Side-chain swaps in a nanobody against a Gracilibacillus DUF561 protein

The surface covered by the nanobody was a patchwork of strands and loops, with hydrophobic patches lying among charged side chains and exposed backbone. It belonged to a DUF561 domain-containing protein from Gracilibacillus, and the sequence used may be just one domain. All structures and binding effects described here were computed, and none was measured.

Target sequence: MTTLHLITNGKIIADKEIKKIGGLAEHIDFLHVREKQAPAKDLCFLIEKMIEAGLPEEKIIINDRADLAKIYHCKGVQLAYHSVPVREVVRTFPDLQVGKSVHTLQEAIEAEEEGADYIVFGHVYRTQSKPGLAPKGLATLETIVNQVSVPVIAIGGIDVTNLNATLNAGAKGVAVMSTIWDADEPYRVSQQLRTMLDNWKEERVE

Starting nanobody: QVQLVESGGGLVQAEGSLRLSCLVSGDTSSYYGMGWYRQAPGKQREFVARISVGGIARYADSVRGRFTISKDNSKKTLYLQMGSLQPEDTAVYYCRLDGFDDYWGQGTQVTVSS

Predicted starting complex, target first:
């Protein structure tokens, strides 16, 4: 089963966006709370409001703040380049699921060696591409998938038009932000992505 | 459709050893890790040990140095080697598979007598 991750867009603290979460919760596997400018007290408020809006704690992943993930019994933490190292988070919070954001094969290998449960690789797609050439991010995604054992979640420019190509490269899930948050009908887009993920079957190359 | 079946529990004297096994069946392609939890009577279930898909083990402080988690992918089996057992290790031990849905075994009783 491939997973759908939704990442907050820096504007979700507004009540209107929080209310959408209840409808989205059944389509997404995980919501990543990524609010780089928010102080800890605002993050606590946001987490509490999302749970009240119907998002189960086990579907919440906190960016950077392992302490908040532990305090609120969230599924886990997503670490970035500037975060506390994976090794230290795994040692200190051994019961959290730990993801690591990576951009290169070497970073992916290091994250696995440090104990990450999965990685998020991006960006896969750019806003413009030359005709007839595969996105460079897609080739890197394939390389990473073939060289690490942990699941690889793809991020960056993913939507309904390129989802299948991303999964064919070996991603075990996708992460989206504007594809859902900026859609005219976010619930319908999330449902479409969920349906495509549920119906996808791995092509075999022999 | 994932099933987890624990075995290897029993009664043992303090300072003794046991090895728990967890046989995993069904489709595990979407999991992120495997682990052991335990629950003593009247207490909350607590984390014991976890191993990532990449094979990196981690432990609760209370068992570090005494317990070893491992897996054998060819046998689809997760292990917990428990050494230097003490009466406070007495609990039902549960195997867990972490993924989109969490999967739990039914548990196996470990009883450590003084």
């Amino acid at each position: 089963m491939t997973t759908l991750h939704l990442i907050t867009n820096g504007k979700i603290i507004a009540d209107k966006e929080i209310k959408k979460i209840g409808g989205l919760a059944e389509h997404i596997d995980f919501l990543h709370v990524r609010e780089k400018q928010a102080p800890a007290k605002d993050l606590c408020f946001l987490i509490e409001k999302m749970i009240e809006a119907g998002l189960p704690e086990e579907k919440i992943i906190i960016n950077d703040r392992a302490d908040l993930a532990k305090i609120y019994h969230c599924k886990g933490v997503q670490l970035a380049y500037h975060s506390v190292p994976v090794r230290e988070v795994v040692r200190t919070f051994p019961d959290l699921q730990v993801g690591k954001s990576v951009h290169t094969l070497q970073e992916a290998i290091e994250a696995e060696e440090e104990g990450a449960d999965y990685i998020v690789f991006g960006h896969v797609y750019r806003t413009q591409s030359k005709p007839g050439l595969a996105p460079k991010g897609l080739a890197t995604l394939e390389t990473i998938v073939n060289q690490v054992s942990v699941p690889v979640i793809a991020i960056g420019g993913i939507d309904v038009t390129n989802l299948n190509a991303t999964l064919n490269a070996g991603a075990k899930g996708v992460a989206v932000m504007s594809t859902i948050w900026d859609a005219d009908e976010p619930y319908r887009v999330s449902q479409q992505l969920r349906t495509m993920l549920d119906n996808w079957k791995e092509e075999r190359v022999e | 459709q994932v099933q987890l079946v624990e075995s290897g529990g029993g009664l043992v004297q303090a300072e003794g050893s046991l090895r728990l096994s967890c046989l995993v069946s069904g489709d595990t392609s979407s999991y992120y890790g495997m682990g052991w939890y335990r629950q003593a009577p009247g207490k909350q279930r607590e984390f014991v040990a976890r191993i990532s898909v990449g094979g990196i083990a981690r432990y609760a402080d209370s068992v570090r140095g005494r317990f070893t988690i491992s897996k054998d992918n060819s046998k689809k089996t997760l292990y917990l080697q428990m050494g230097s057992l003490q009466p406070e290790d007495t609990a039902v031990y549960y195997c867990r598979l972490d993924g989109f849905d969490d999967y739990w075994g039914q548990g196996t009783q470990v009883t450590v007598s003084s």

Residues are numbered sequentially along each chain, without an antibody numbering scheme. In the starting model, the binder's CDR1 loop lay against the target's Met1, Phe30, Gln97, Tyr118 and Pro151. CDR2 covered the region around the target's Asp117, and CDR3 reached its Lys75. Every swap was made in the binder.

The first design combined serine 30 to glycine, aspartate 98 to histidine and glycine 99 to asparagine, and predicted affinity decreased relative to the start. Position 30 lost its packing on the target's Met1, His98 only grazed the target's Lys75 and Gln97, and Asn99 kept the backbone hydrogen bond to Lys75. Removing an acid near that lysine may have hurt, but the three effects could not be separated.

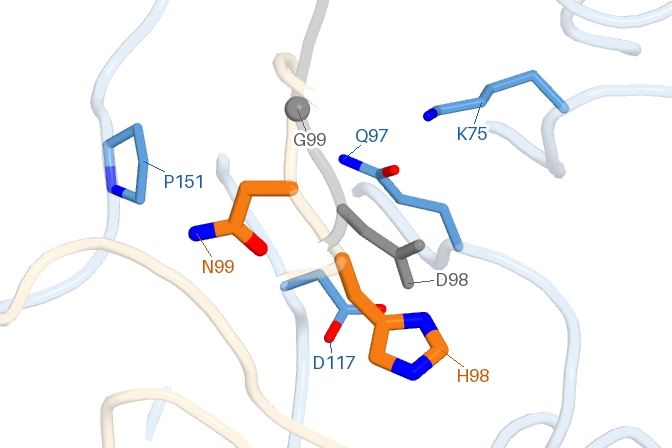
Glycine 99 to asparagine and aspartate 98 to histidine, with old side chains in gray, new ones in orange, and the target's Lys75, Gln97, Asp117 and Pro151 in blue. These views use one predicted model apiece and draw its polar contacts as dashes; a bond that most other predictions lack is treated as absent in the text.

Serine 30 to phenylalanine was an affinity-neutral change in the model. The serine had touched the target's Met1, and the ring reached Thr2 and Lys172 as well. Extra contact by the target's N-terminus, often a mobile part of a protein, was apparently worth little.

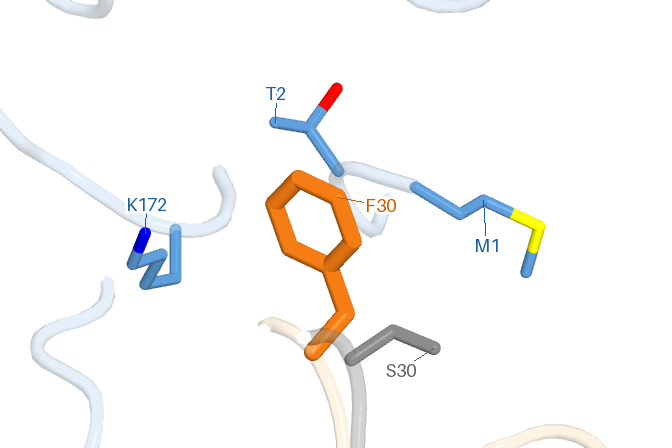
Serine 30 to phenylalanine, with the target's Met1, Thr2 and Lys172.

With arginine 50 to isoleucine, predicted binding was far weaker than for the best design so far, still the starting one. This CDR2 arginine had formed a salt bridge with the target's Asp117, which a short hydrocarbon cannot do. The complex could no longer be modelled reliably.

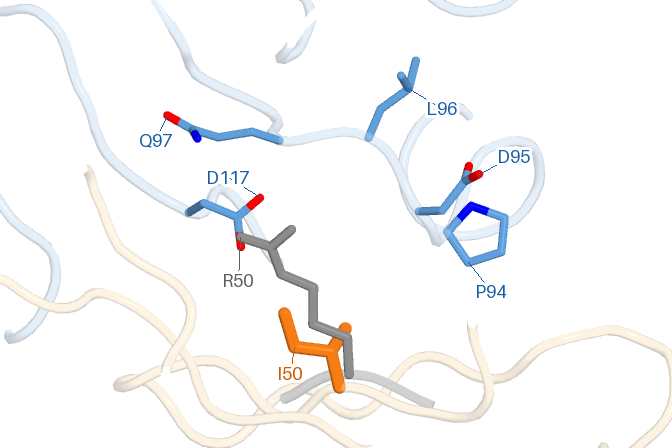
Arginine 50 to isoleucine, with the target's Pro94, Asp95, Leu96, Gln97 and Asp117.

Under serine 30 to valine, arginine 58 to glutamine and tyrosine 59 to tryptophan, computed affinity went down sharply, and no dependable binding arrangement emerged. In CDR2, Tyr59 had only brushed the target's Pro94. Arg58, however, had packed on the target's Val90 and Pro94, paired with Asp117, and hydrogen-bonded to the backbone of Pro94, Leu96 and Gly115. A shorter, neutral glutamine could hardly replace all that, making it the likeliest cause, though it was not tested alone.

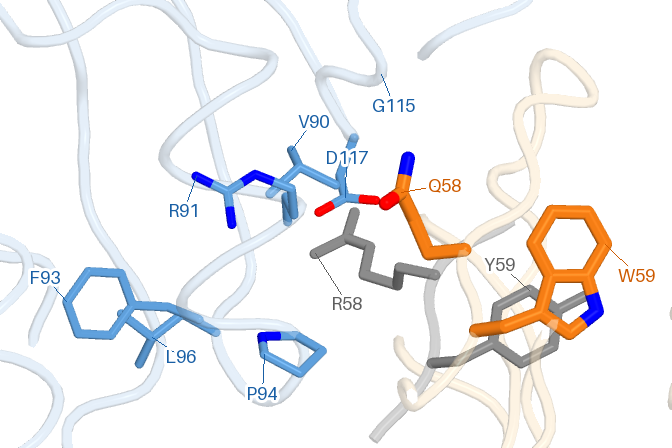
Arginine 58 to glutamine and tyrosine 59 to tryptophan, with target residues including Val90, Pro94, Leu96, Gly115 and Asp117.

Following glycine 99 to glutamate, predicted affinity decreased greatly. The glycine's backbone hydrogen bond to the target's Lys75 disappeared, and the glutamate scarcely met that lysine. The binder's Asp98 gained a salt bridge to it instead. A further acid in an already acidic CDR3 may have unsettled the loop.

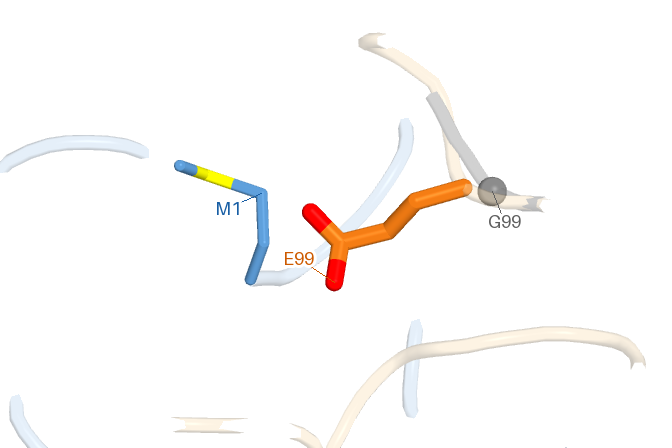
Glycine 99 to glutamate, with the target's Met1.

Serine 52 to tryptophan was modelled as a strongly affinity-reducing change. The small CDR2 serine had sat lightly over the target's Gly115, Ala116 and Asp117. Tryptophan packed on Gly115, but the binder's Ile56 lost its contacts with Glu113 and Gly115, suggesting that the rigid ring displaced its neighbour.

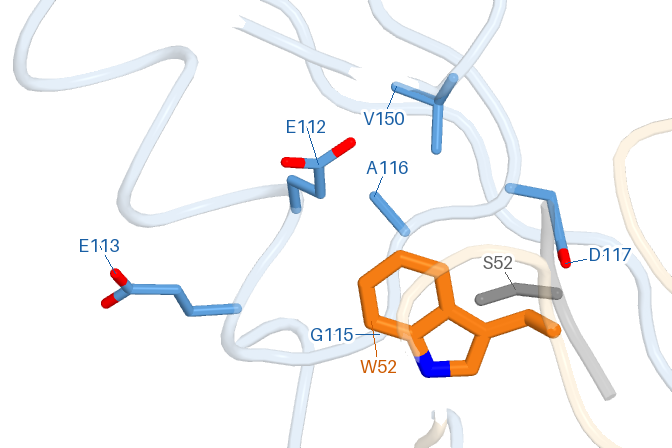
Serine 52 to tryptophan, with target residues including Glu113, Gly115, Ala116 and Asp117.

Serine 52 to arginine was about equivalent to the best design so far in predicted binding. Arginine hydrogen-bonded to the target's backbone at Glu112 and Ala116 and packed on Gly115, Asp117 and Val150, while the binder's Val53 lost its contact with Val150. A long side chain could evidently fit if flexible, though gains and losses seemed to cancel.

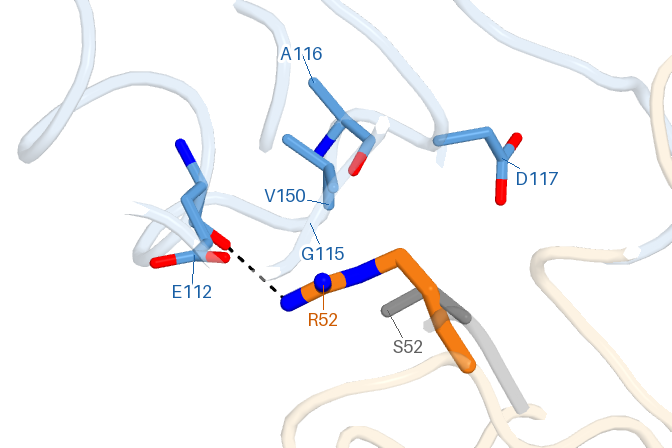
Serine 52 to arginine, with the target's Glu112, Gly115, Ala116, Asp117 and Val150.

Under tyrosine 31 to tryptophan, serine 52 to aspartate and valine 53 to isoleucine, expected affinity went down steeply. Trp31 lost the tyrosine's light touch on the target's Pro151, and Ile53 kept Ser149 but lost Val150. Asp52 put a negative charge near the target's Asp117, and the binder's Ile56 again lost its packing. Repulsion and crowding were both plausible.

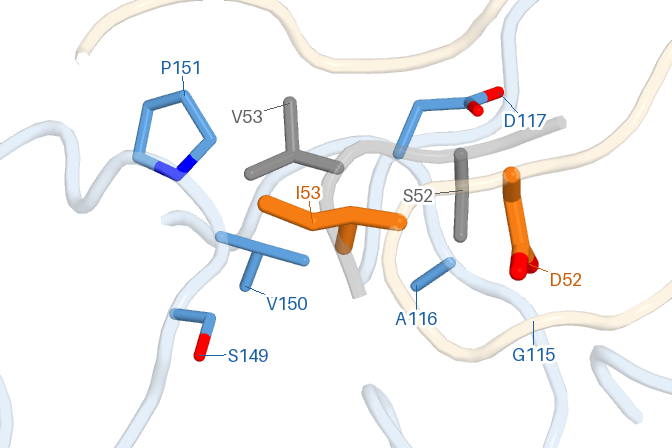
Valine 53 to isoleucine and serine 52 to aspartate, with target residues including Asp117, Ser149, Val150 and Pro151.

Following arginine 50 to tyrosine, computed affinity decreased greatly, and the binder could not be placed with confidence. Tyrosine offers length and a hydrogen-bonding group but no positive charge for the target's Asp117. Together with the isoleucine result, this pointed to the salt bridge as the important feature.

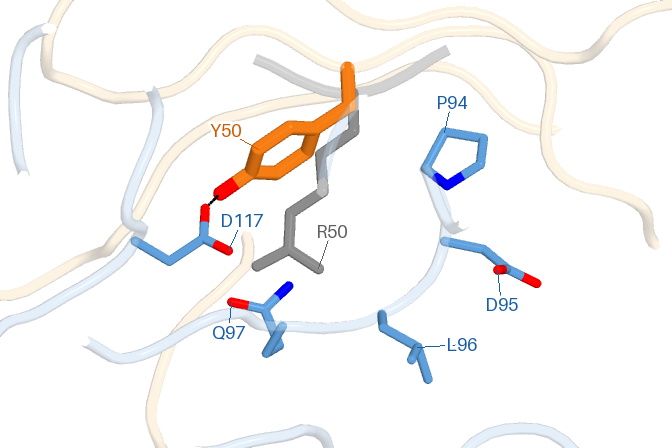
Arginine 50 to tyrosine, with the target's Pro94, Asp95, Leu96, Gln97 and Asp117.

Tyrosine 32 to phenylalanine was predicted to enhance affinity, and it became the best design so far. The CDR1 ring stayed on the target's Gln97, Tyr118 and Pro151, exchanging contact with Phe30 for Asp117. The binder's Phe100 left the target's Asp29 and gained packing on Thr3 and His5, plus a backbone hydrogen bond to Lys75. Dropping the hydroxyl may have spared the cost of burying a polar group in a largely hydrophobic patch.

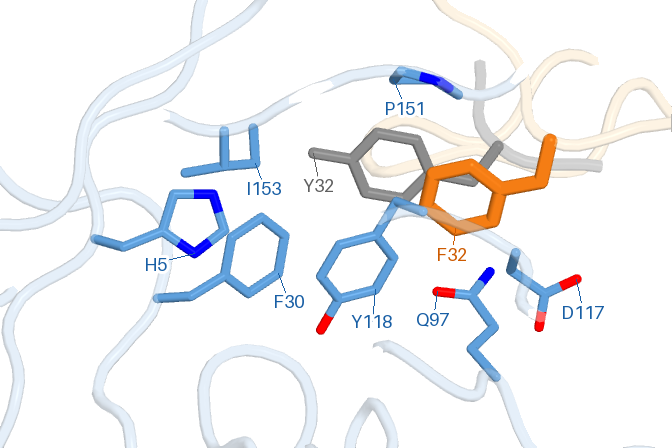
Tyrosine 32 to phenylalanine, with target residues including Phe30, Gln97, Asp117, Tyr118 and Pro151.

Serine 30 to glycine, made on this new background, gave stronger predicted binding and was carried forward too. The serine had by now only skimmed the target's Met1, Pro151 and Lys172, and glycine skimmed the latter two. The binder's Arg50 lost a hydrogen bond to the target's Leu96 backbone, so contacts did not explain the gain. The same swap had appeared in the first design, showing how a combination can conceal a potentially useful change.

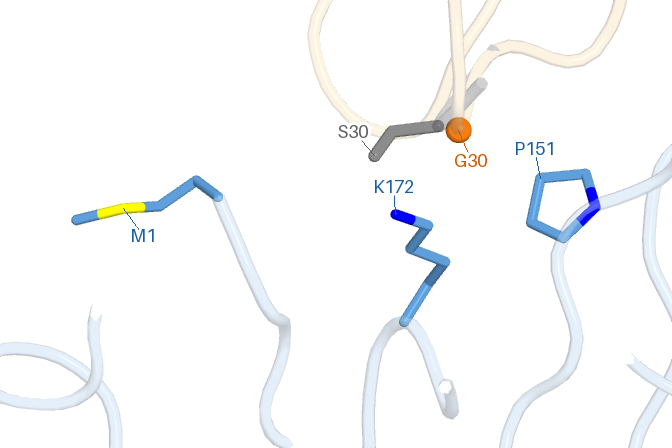
Serine 30 to glycine, with the target's Met1, Pro151 and Lys172.

Under tyrosine 31 to phenylalanine, phenylalanine 32 to leucine and glycine 99 to arginine, modelled affinity went down. Positions 31 and 32 kept their partners, and Arg99 added packing on the target's Met1. The binder's Phe100 lost its hydrogen bond to Lys75 and its contact with Ile153. Leucine may have filled the patch less well than a flat ring, but no swap was isolated.

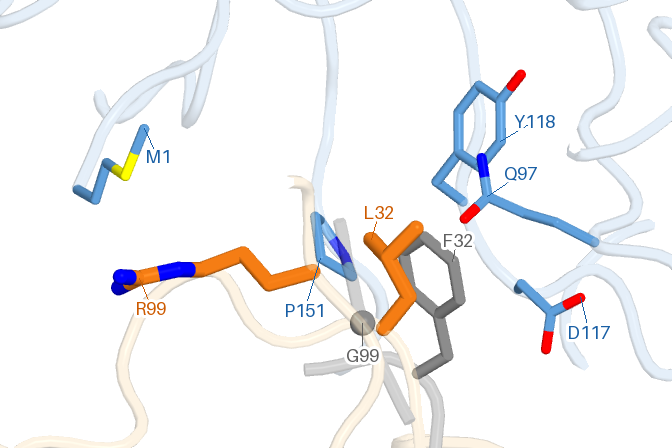
Phenylalanine 32 to leucine and glycine 99 to arginine, with the target's Met1, Gln97, Asp117, Tyr118 and Pro151.

Following isoleucine 56 to valine, phenylalanine 100 to lysine and aspartate 102 to glutamate, predicted affinity increased, and all three were kept. Val56 retained the target's Gly115 but not Glu113. Phe100 had packed on the target's Thr3, His5, Phe30, Tyr118 and Ile153, whereas Lys100 lay on Met1 and Asp29 and formed a salt bridge with Asp198, despite the like charge of nearby Arg194. Glu102 preserved the salt bridge to the target's Lys75, and the binder's Asp98 added another. The binder's Phe32 regained the target's Phe30, and Ser29 gained a hydrogen bond to Lys172. Better charge pairing may have helped, but the credit belonged to the set.

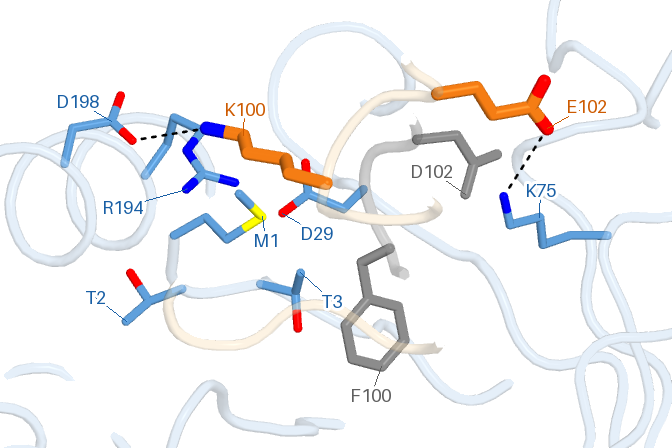
Phenylalanine 100 to lysine and aspartate 102 to glutamate, with target residues including Met1, Asp29, Lys75, Arg194 and Asp198.

The combination of phenylalanine 32 to valine, valine 53 to asparagine and lysine 100 to phenylalanine was a strongly affinity-reducing change in the model. Val32 no longer reached the target's Thr3, Phe30 or Tyr118, and polar Asn53 lost Pro151. Phe100 took up those three contacts of the old ring but gave up the salt bridge to Asp198, and the binder's Asp98 lost its pairing with Lys75. Any of these losses could have contributed.

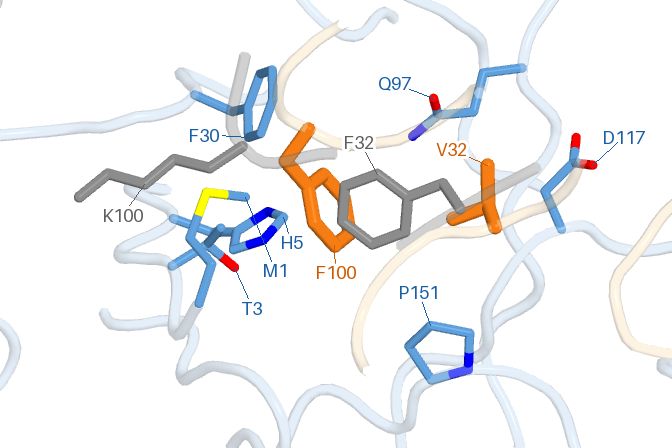
Lysine 100 to phenylalanine and phenylalanine 32 to valine, with target residues including Thr3, Phe30, Gln97 and Pro151.

Glycine 99 to asparagine left predicted binding about equivalent to the best design so far and was not kept. Glycine had grazed the target's Met1, and asparagine added only glancing contact with Phe30 and Lys75, while the binder's Arg58 lost its hydrogen bond to Gly115. Here, position 99 seemed to tolerate a neutral side chain without profiting from it.

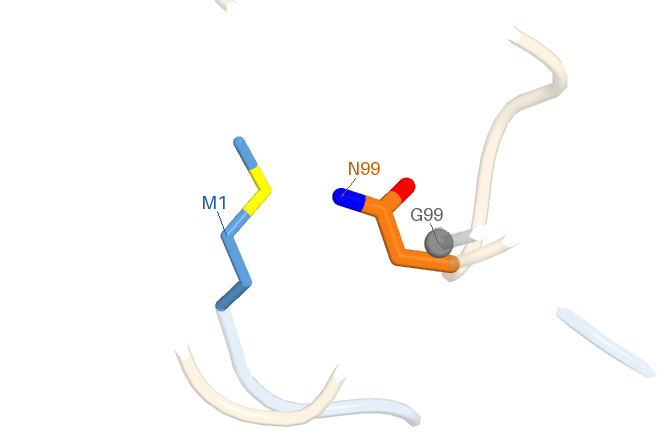
Glycine 99 to asparagine, with the target's Met1.

The best design overall carried Gly30, Phe32, Val56, Lys100 and Glu102. It was predicted to bind far better than the start, with a confidently modelled interface.

Final nanobody: QVQLVESGGGLVQAEGSLRLSCLVSGDTSGYFGMGWYRQAPGKQREFVARISVGGVARYADSVRGRFTISKDNSKKTLYLQMGSLQPEDTAVYYCRLDGKDEYWGQGTQVTVSS

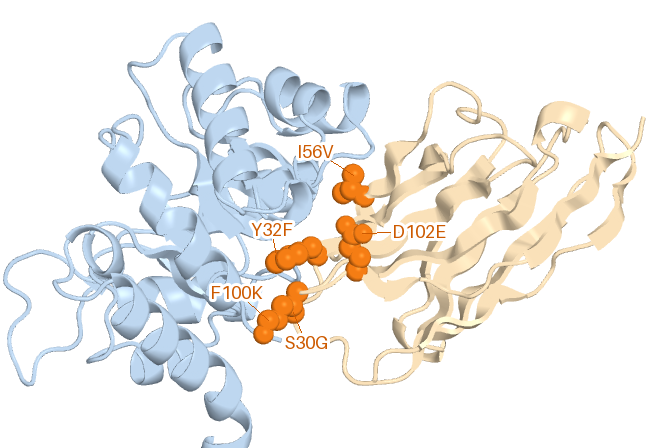
The whole final complex, with the target in pale blue, the binder in pale orange and the side chains that differ from the start as orange spheres.

The predictions favored a binder with arginines at 50 and 58, both pairing with the target's Asp117 and the latter also gripping nearby backbone. They favored phenylalanine at 32 against the target's Phe30, Tyr118 and Pro151, glycine at 30, and a compact valine at 53 over Ser149 to Pro151. In CDR3, the preferred arrangement had acids at 98 and 102 facing the target's Lys75 and a lysine at 100 reaching Asp198, though that evidence came from combined swaps. They argued against uncharged replacements at 50, tryptophan at 52 and glutamate at 99, and less firmly against losing Arg58, putting an acid at 52 or shrinking the side chain at 32.